A proline in a surface loop of the target, a DNA polymerase beta subunit, formed the hub of the binding site, with framework and CDR3 side chains of a 122-residue nanobody gathered around its ring.

Target sequence: MTKLSISNSDKKILEQILSKYPYRFYAYGSRTKGTARKYSDLDLCYQEEIPSYVLIEIKKDLEESNLPFIVELVNWKYMRPTFQKMIKKDLLPLS

Starting nanobody: QVQLQESGGGLVQAGGSLRLSCAVSGSISSLQSVGWYRQAPGKQREFVASILSSGSTNYRDSVKGRFTISRDNAKNTVYLQMNSLKPEDTAVYYCNAMLRQPGILAPGIHYWGQGTQVTVSS

Folding the sequences together gives this model.
């Protein structure tokens, strides 16, 4: 069972921020593979079309939070297809 | 097909209260979230409040303590109780719902109401 490598308190902060918005986010990368260090970025992707002003607000909420790592947001549609196939089975929905 | 019908907007004096309703034309329990956004003239639409299927609620910081979102599953309705209203709360308020589709990376389906005007006079 894949699980997100972040503390329970950090997960709560993350979920509180993301639940403000009607968009679905998925974690991938080192924090889903057990290779993350304490301050490794958290990699998130989304497939939905998020208006640019809303994406700016989401990024601002994440940056202004007490999370101890950078959260990267990437549009799934613009990832290379080979990378998409490599990570798809490991995607963790965050809500 | 989900349809959202907002009501309860109007003109109110500063310090007053309004309750907005969003009637949902389907099972509200099938929706991942229902919430409220607002847009003032010349400004971008902004998040106000949401309630998730779990019952968890979230608010924009500037409305915390003044606004309360709630859900009545029997009536398929979400409410936004707005107290201590200020002129800066003046906007068109939109109901938004997200219907979750099964499957990893399945896009959510988003529904918007037509909006209801809230005007707060000093």
């Amino acid at each position: 069972m894949t699980k997100l490598s972040i503390s329970n308190s950090d997960k709560k902060i993350l979920e509180q921020i993301l639940s403000k918005y009607p968009y679905r986010f998925y974690a991938y990368g080192s924090r889903t593979k057990g290779t993350a260090r304490k301050y490794s970025d958290l990699d998130l992707c989304y497939q939905e079309e998020i208006p640019s002003y809303v994406l700016i607000e989401i990024k601002k909420d994440l940056e202004e939070s007490n999370l101890p790592f950078i959260v990267e947001l990437v549009n799934w549609k613009y990832m290379r297809p080979t990378f998409q196939k490599m990570i798809k089975k490991d995607l963790l929905p965050l809500s | 097909q989900v349809q959202l019908q907002e009501s309860g907007g109007g003109l109110v004096q500063a310090g007053g209260s309004l309750r907005l309703s969003c009637a949902v034309s389907g099972s509200i329990s099938s929706l991942q979230s229902v919430g409220w956004y607002r847009q003032a003239p010349g400004k971008q639409r902004e998040f106000v409040a949401s309630i998730l299927s779990s019952g968890s609620t979230n608010y924009r910081d500037s409305v915390k303590g003044r606004f309360t979102i709630s859900r009545d599953n029997a009536k398929n309705t979400v409410y936004l109780q707005m107290n201590s209203l200020k002129p800066e709360d003046t906007a068109v308020y939109y109901c938004n719902a997200m219907l979750r589709q099964p499957g990893i990376l399945a896009p959510g389906i988003h529904y918007w109401g037509q909006g209801t005007q809230v005007t707060v006079s000093s």

All structures and binding effects described here were predicted computationally, and none was measured. Numbering runs sequentially along each chain and follows no antibody scheme. Each mutant carried substitutions in the nanobody and was compared with the parent, the best design at that point.

The proline, target Pro22, lay in a stretch from Ser19 to Tyr26 that supplied much of the site. The binder's CDR2 met the helical end at Ser19 and Lys20, while CDR3 followed the loop and reached target Glu48, Trp76 and the C-terminal residues.

## Mutant 1: L105I

L105I in CDR3 was expected to hurt binding. Binder Leu105 had nestled against target Tyr26, Trp76, Lys88 and Leu91, its backbone hydrogen-bonded to Tyr26, but the mutant could not be placed reliably. Isoleucine is similarly hydrophobic and branches nearer the backbone, so shape probably mattered here.

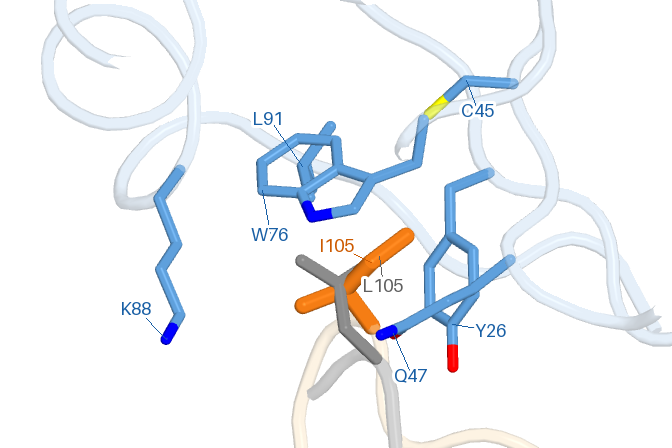
L105I near target Tyr26, Trp76, Lys88 and Leu91, with the old side chain gray, the new one orange and target residues blue. Each close-up shows one of several predicted models, with close polar atoms joined by dashes; some don't hold up in repeat predictions, and the text doesn't count them.

## Mutant 2: S50T+R100P

S50T+R100P was inferior by the score, and its binding mode was uncertain. In the parent, CDR2 Ser50 hydrogen-bonded to the backbone of target Ser19. CDR3 Arg100 lay against target Arg24 and bonded to the backbone of target Ser95. Proline may have distorted CDR3, or threonine's added methyl may have fitted poorly; the effects were not separated.

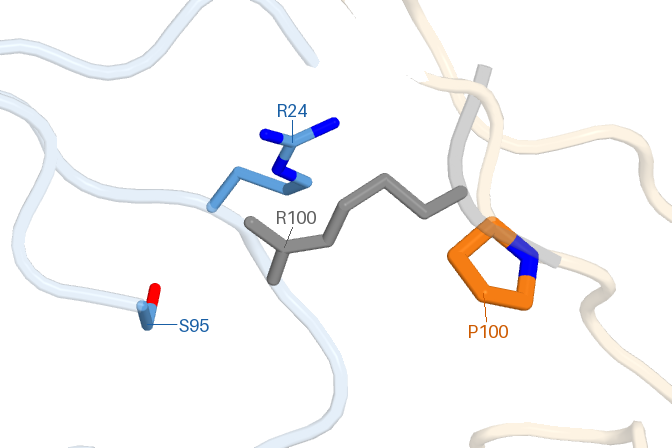
R100P beside target Arg24 and Ser95.

## Mutant 3: A106G

The CDR3 substitution A106G was expected to hurt. Binder Ala106 had made a backbone hydrogen bond to target Arg24. Glycine can form the same bond, yet no dependable complex emerged, perhaps because its flexibility loosened the loop that presented this backbone.

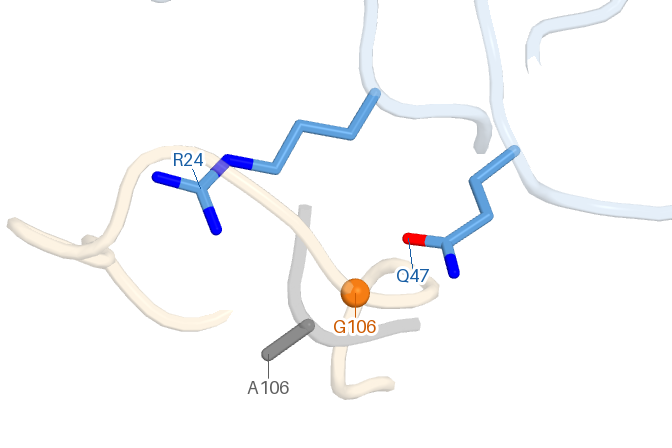
A106G with target Arg24 and Gln47.

## Mutant 4: S33K+S50K

Introducing two lysines, S33K+S50K, gave a design inferior by the score. CDR1 Ser33 had only grazed target Pro22, while binder Ser50 bonded to the backbone of target Ser19. The mutant had no well-defined placement, possibly because one or both long, charged side chains crowded the surface near target Lys20.

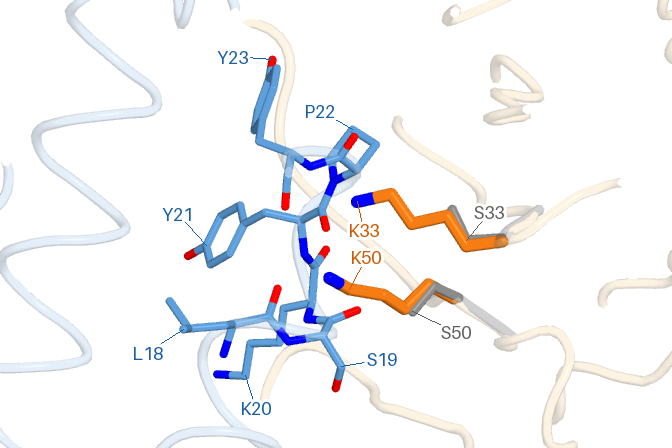
S33K+S50K laid onto the parent's pose, alongside target residues Leu18 to Tyr23.

## Mutant 5: L105D

L105D was expected to hurt binding. It put a short carboxylate where binder Leu105 had met the largely nonpolar patch of target Tyr26, Trp76 and Leu91, and the modelled complex became unreliable. Burying a charge is costly, and together with the isoleucine result this suggested a need for both leucine's shape and its hydrophobicity.

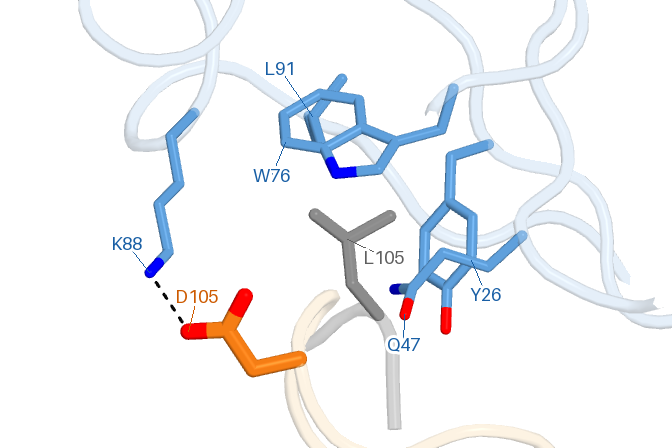
L105D among target Tyr26, Trp76, Lys88 and Leu91.

## Mutant 6: M98Y

M98Y in CDR3 was superior by the score and became the parent. Binder Met98 had contacted only target Pro22. Tyr98 kept that contact, extended across target Tyr23 and Glu48, and hydrogen-bonded to Glu48, whose bond to binder His110 was lost. A ring tipped with a hydroxyl appeared to suit this mixture of nonpolar surface and carboxylate.

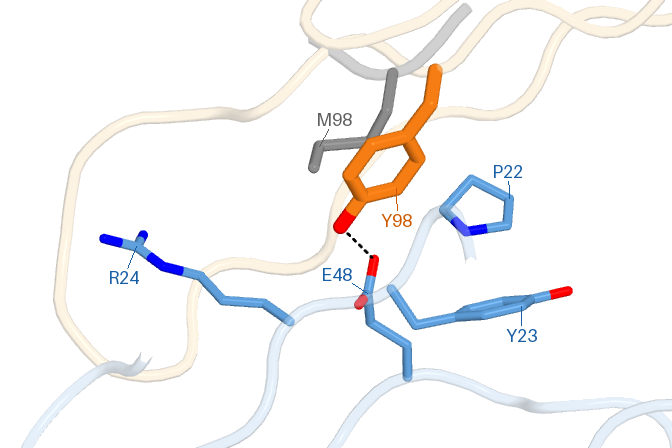
M98Y with target Pro22, Tyr23, Arg24 and Glu48.

## Mutant 7: Q32Y+G103Q

Q32Y+G103Q was expected to help, and both substitutions were carried forward. CDR1 Gln32 had lacked a steady contact, whereas Tyr32 brushed target Ser19 and Ser95. In CDR3, Gly103 had skimmed target Arg24 and Tyr26, and Gln103 skimmed only Tyr26. Binder Arg100 also gained a hydrogen bond to the backbone of target Tyr23. The benefit may have been indirect and could not be assigned to either substitution.

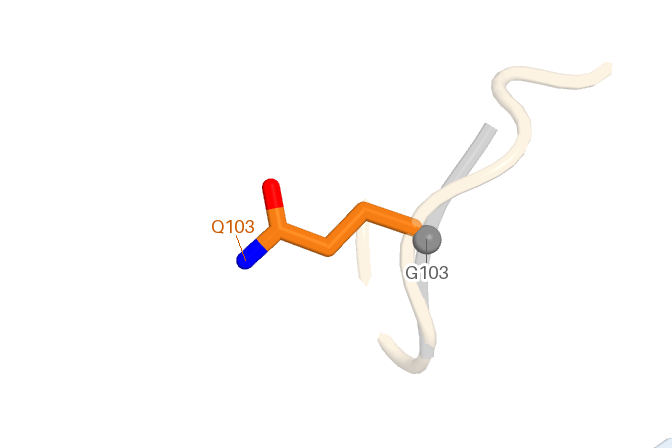
G103Q, with no target residue near enough to be drawn.

## Mutant 8: S50N+R100Q

By the score, S50N+R100Q was superior, and it replaced the parent. Binder Ser50 had by now only a marginal contact with target Ser19, and Asn50 restored the hydrogen bond to its backbone. Binder Gln100 gave up the bond to target Tyr23 but lay against Arg24 and Ser95, hydrogen-bonding to the latter. Binder Tyr32 also settled onto Ser95, and the backbone of framework Arg45 bonded to target Tyr53. Removing a positive charge beside Arg24 plausibly contributed, although neither substitution was tested alone.

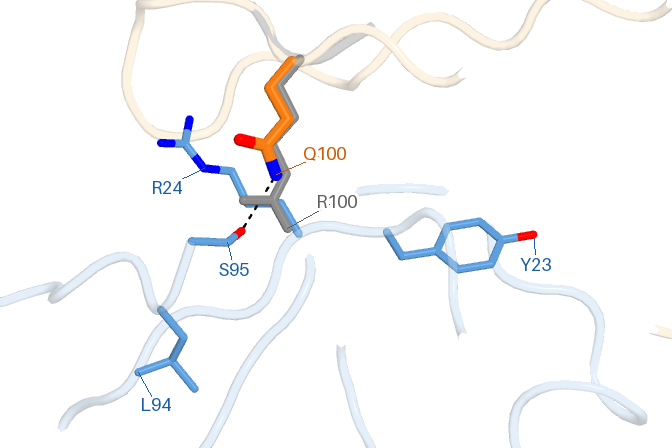
R100Q near target Tyr23, Arg24, Leu94 and Ser95.

## Mutant 9: Y32F+Q101R

Y32F+Q101R was expected to hurt. Binder Phe32 still rested on target Ser95, and CDR3 Arg101 kept the backbone hydrogen bond to target Arg24, but binder Gln100 no longer packed against Ser95. Either the missing hydroxyl or a renewed positive charge near Arg24 could have been responsible.

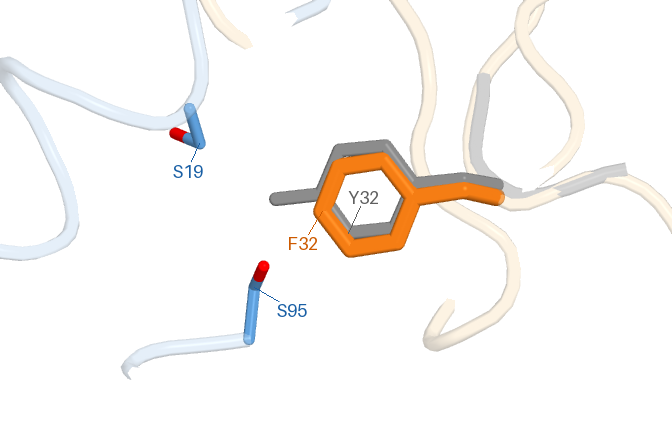
Y32F with target Ser19 and Ser95.

## Mutant 10: N58D+N96D

N58D+N96D was far inferior by the score. CDR2 Asn58 had hydrogen-bonded to target Gln16 and Ser19 and leaned on Lys20, while CDR3 Asn96 lightly touched target Pro22. No convincing complex was obtained. Aspartate matches asparagine in size, so added charge or the loss of hydrogen-bond donors was the likelier cause.

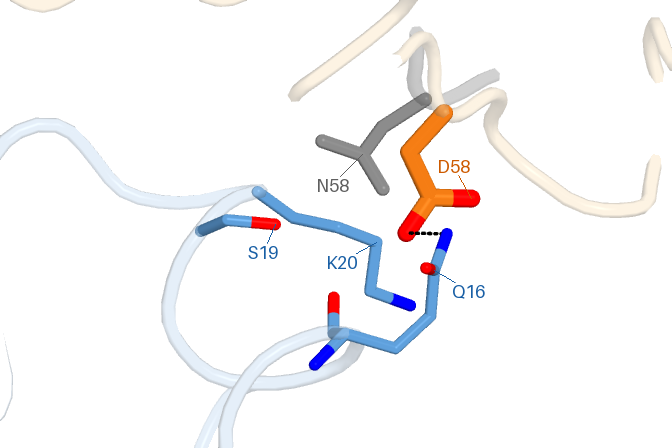
N58D beside target Gln16, Ser19 and Lys20.

## Mutant 11: Y98Q+Q100Y

Y98Q+Q100Y was expected to hurt binding severely. Binder Tyr98 had covered target Pro22, Tyr23 and Glu48, bonding to Glu48 and the Arg24 backbone, and binder Gln100 had engaged target Arg24 and Ser95. With the two exchanged, the nanobody's position was uncertain. Glutamine probably could not replace the ring's broad contact, though added bulk at position 100 may also have counted.

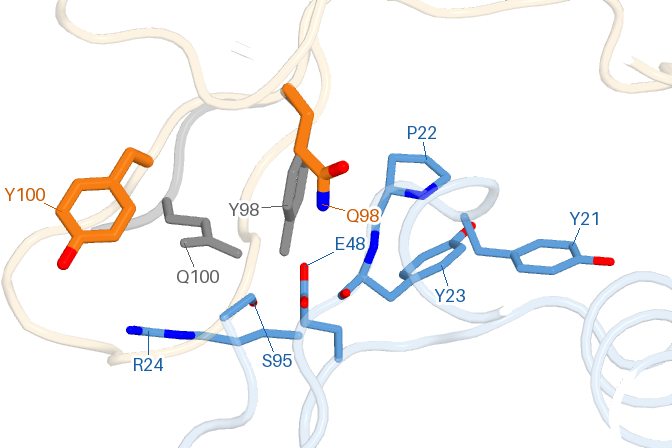
Y98Q+Q100Y laid onto the parent's pose, near target Pro22, Tyr23, Arg24, Glu48 and Ser95.

## Mutant 12: P107E

P107E in CDR3 was roughly equivalent by the score and was not adopted. Binder Pro107 had rested on target Gln47, whereas Glu107 made only glancing contacts with target Gln47, Glu48 and Lys77. The proline ring therefore seemed dispensable, though glutamate offered no evident advantage.

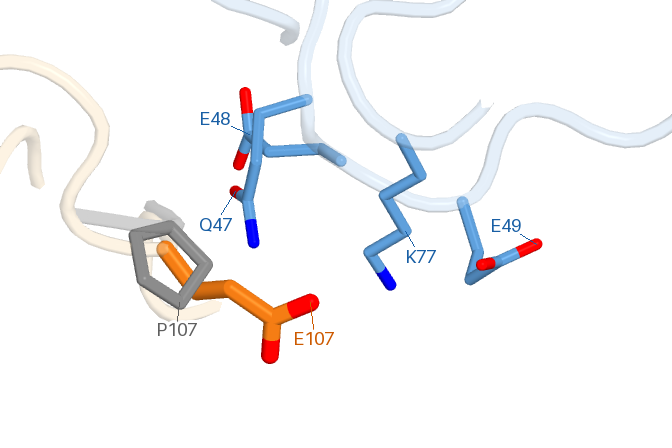
P107E with target Gln47, Glu48, Glu49 and Lys77.

## Mutant 13: P107R+G108I

The adjacent substitutions P107R+G108I were far inferior by the score. In the parent, Pro107 contacted target Gln47 and the Gly108 backbone hydrogen-bonded to target Glu48; the mutant yielded no trustworthy arrangement. Branched isoleucine may have prevented the close backbone approach that glycine allowed, but an effect of the arginine could not be excluded.

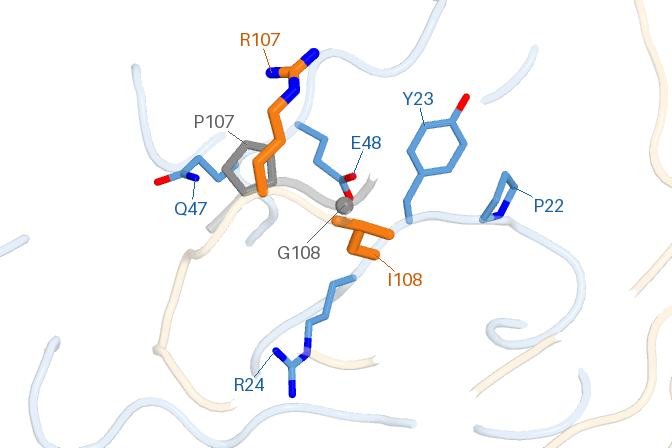
P107R+G108I near target Pro22, Tyr23, Arg24, Gln47 and Glu48.

## Mutant 14: N96D

On its own, N96D was expected to hurt. Asparagine and aspartate at this binder position both made only faint contact with target Pro22, so the contacts did not explain the result. One possibility was the cost of holding a charge beside a nonpolar ring.

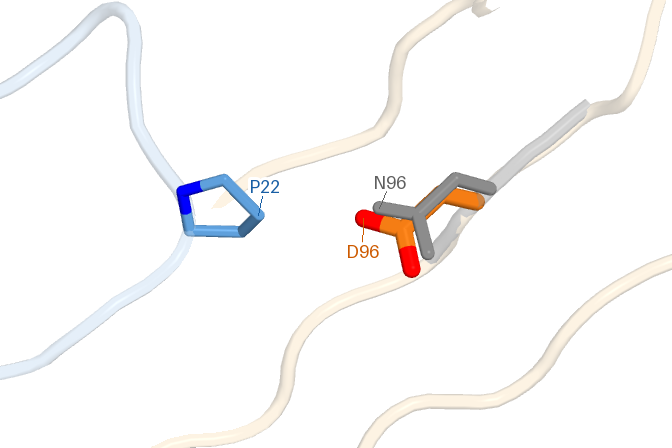
N96D next to target Pro22.

## Mutant 15: L52Q+P107N

L52Q+P107N was expected to hurt greatly. CDR2 Leu52 had packed against target Ser19, and binder Pro107 against target Gln47, but the mutant could not be positioned with confidence. Because position 107 had tolerated glutamate, losing the nonpolar leucine was the more likely cause, although this was not tested separately.

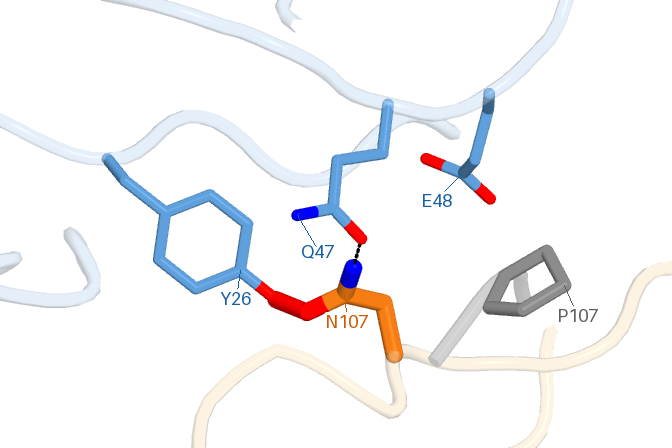
P107N with target Tyr26, Gln47 and Glu48.

## Mutant 16: N58D

N58D alone was inferior by the score. Binder Asp58 stayed against target Lys20 but lost the hydrogen bonds to Gln16 and Ser19. Framework Tyr37 gained a bond to the Lys20 backbone, while binder Arg45 lost its bond to target Tyr53 and binder Gln100 its packing with target Ser95. The amide's bonds were apparently worth more than an opposite charge near Lys20. Each half of N58D+N96D was thus unfavorable, though less so than the pair.

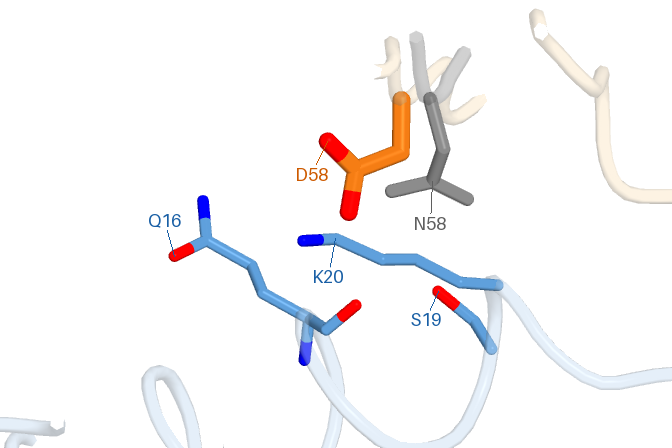
N58D with target Gln16, Ser19 and Lys20.

## Mutant 17: H110N

H110N in CDR3 was expected to help and was carried forward. Like His110, binder Asn110 lay on target Pro22 and hydrogen-bonded to its backbone, but it no longer reached target Tyr23. No new contact accounted for the gain. With binder Tyr98 already engaging Tyr23 and Glu48, the smaller amide may have fitted the remaining space more easily.

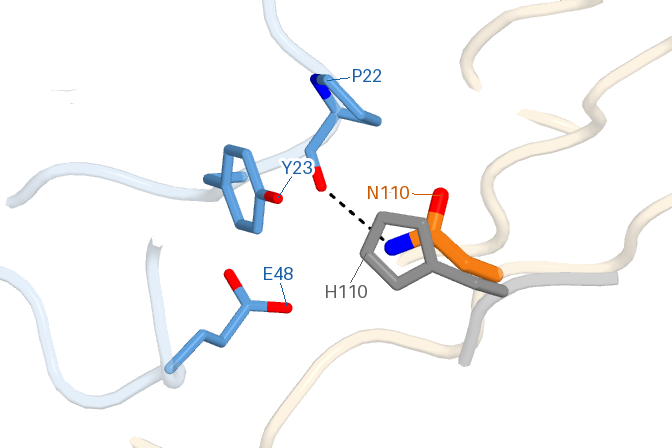
H110N beside target Pro22, Tyr23 and Glu48.

## Mutant 18: N50Q

Lengthening a side chain by one methylene, N50Q, gave a design far inferior by the score. Binder Gln50 kept the bond to the backbone of target Ser19 and added bonds to its side chain and the Lys20 backbone, while binder Gln100 lost its packing with target Ser95. These contacts did not explain so large a drop. The longer residue may have been strained or may have shifted the nanobody.

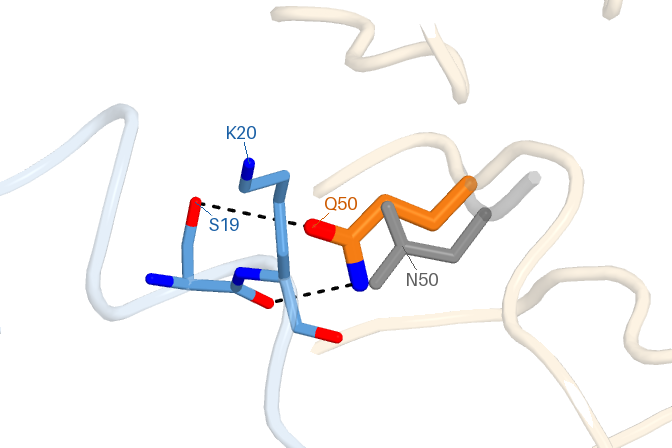
N50Q near target Ser19 and Lys20.

## Final design and target preferences

The best design was mutant 17, which carried Q32Y+S50N+M98Y+R100Q+G103Q+H110N. It was far superior to the starting nanobody by the score, and its interface was predicted with confidence.

Final nanobody: QVQLQESGGGLVQAGGSLRLSCAVSGSISSLYSVGWYRQAPGKQREFVANILSSGSTNYRDSVKGRFTISRDNAKNTVYLQMNSLKPEDTAVYYCNAYLQQPQILAPGINYWGQGTQVTVSS

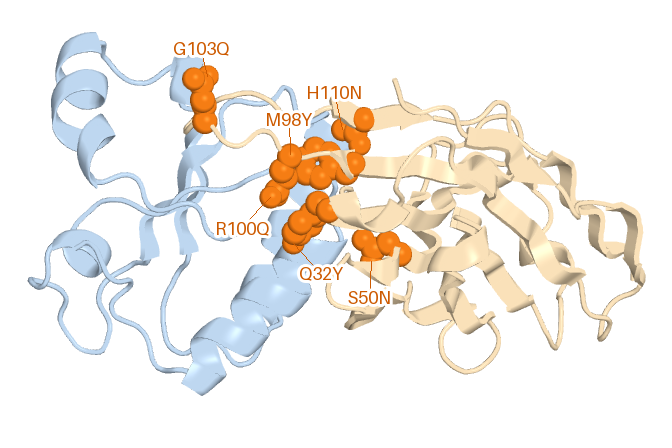
The whole final complex, with the target pale blue, the binder pale orange and the side chains that differ from the start as orange spheres.

The predictions favored two anchors in the binder's CDR3: a tyrosine at 98 spanning target Pro22, Tyr23 and Glu48, and a leucine at 105 against target Tyr26, Trp76 and Leu91, with Ile104 alongside. Backbone hydrogen bonds from binder positions 101, 105 and 108 tied the loop to target Arg24, Tyr26 and Glu48. Framework Tyr37, Gln44, Arg45 and Phe47 added contacts but were never varied.

Around these anchors, neutral amides of suitable length were preferred: binder Asn50 and Asn58 at target Ser19, and binder Asn110 at target Pro22. Binder Gln100 and Tyr32 near target Ser95 were also favored, although the evidence for them, as for choosing Asn50 over serine and keeping Leu52 and Gly108, came from paired substitutions.

The predictions argued against aspartate at binder positions 58, 96 and 105, isoleucine at 105, glycine at 106 and glutamine at 50. Every pair that introduced lysine or arginine also fared poorly. Overall, they favored side chains that matched the local shape without adding charge, and extra hydrogen bonds alone did not ensure better predicted binding.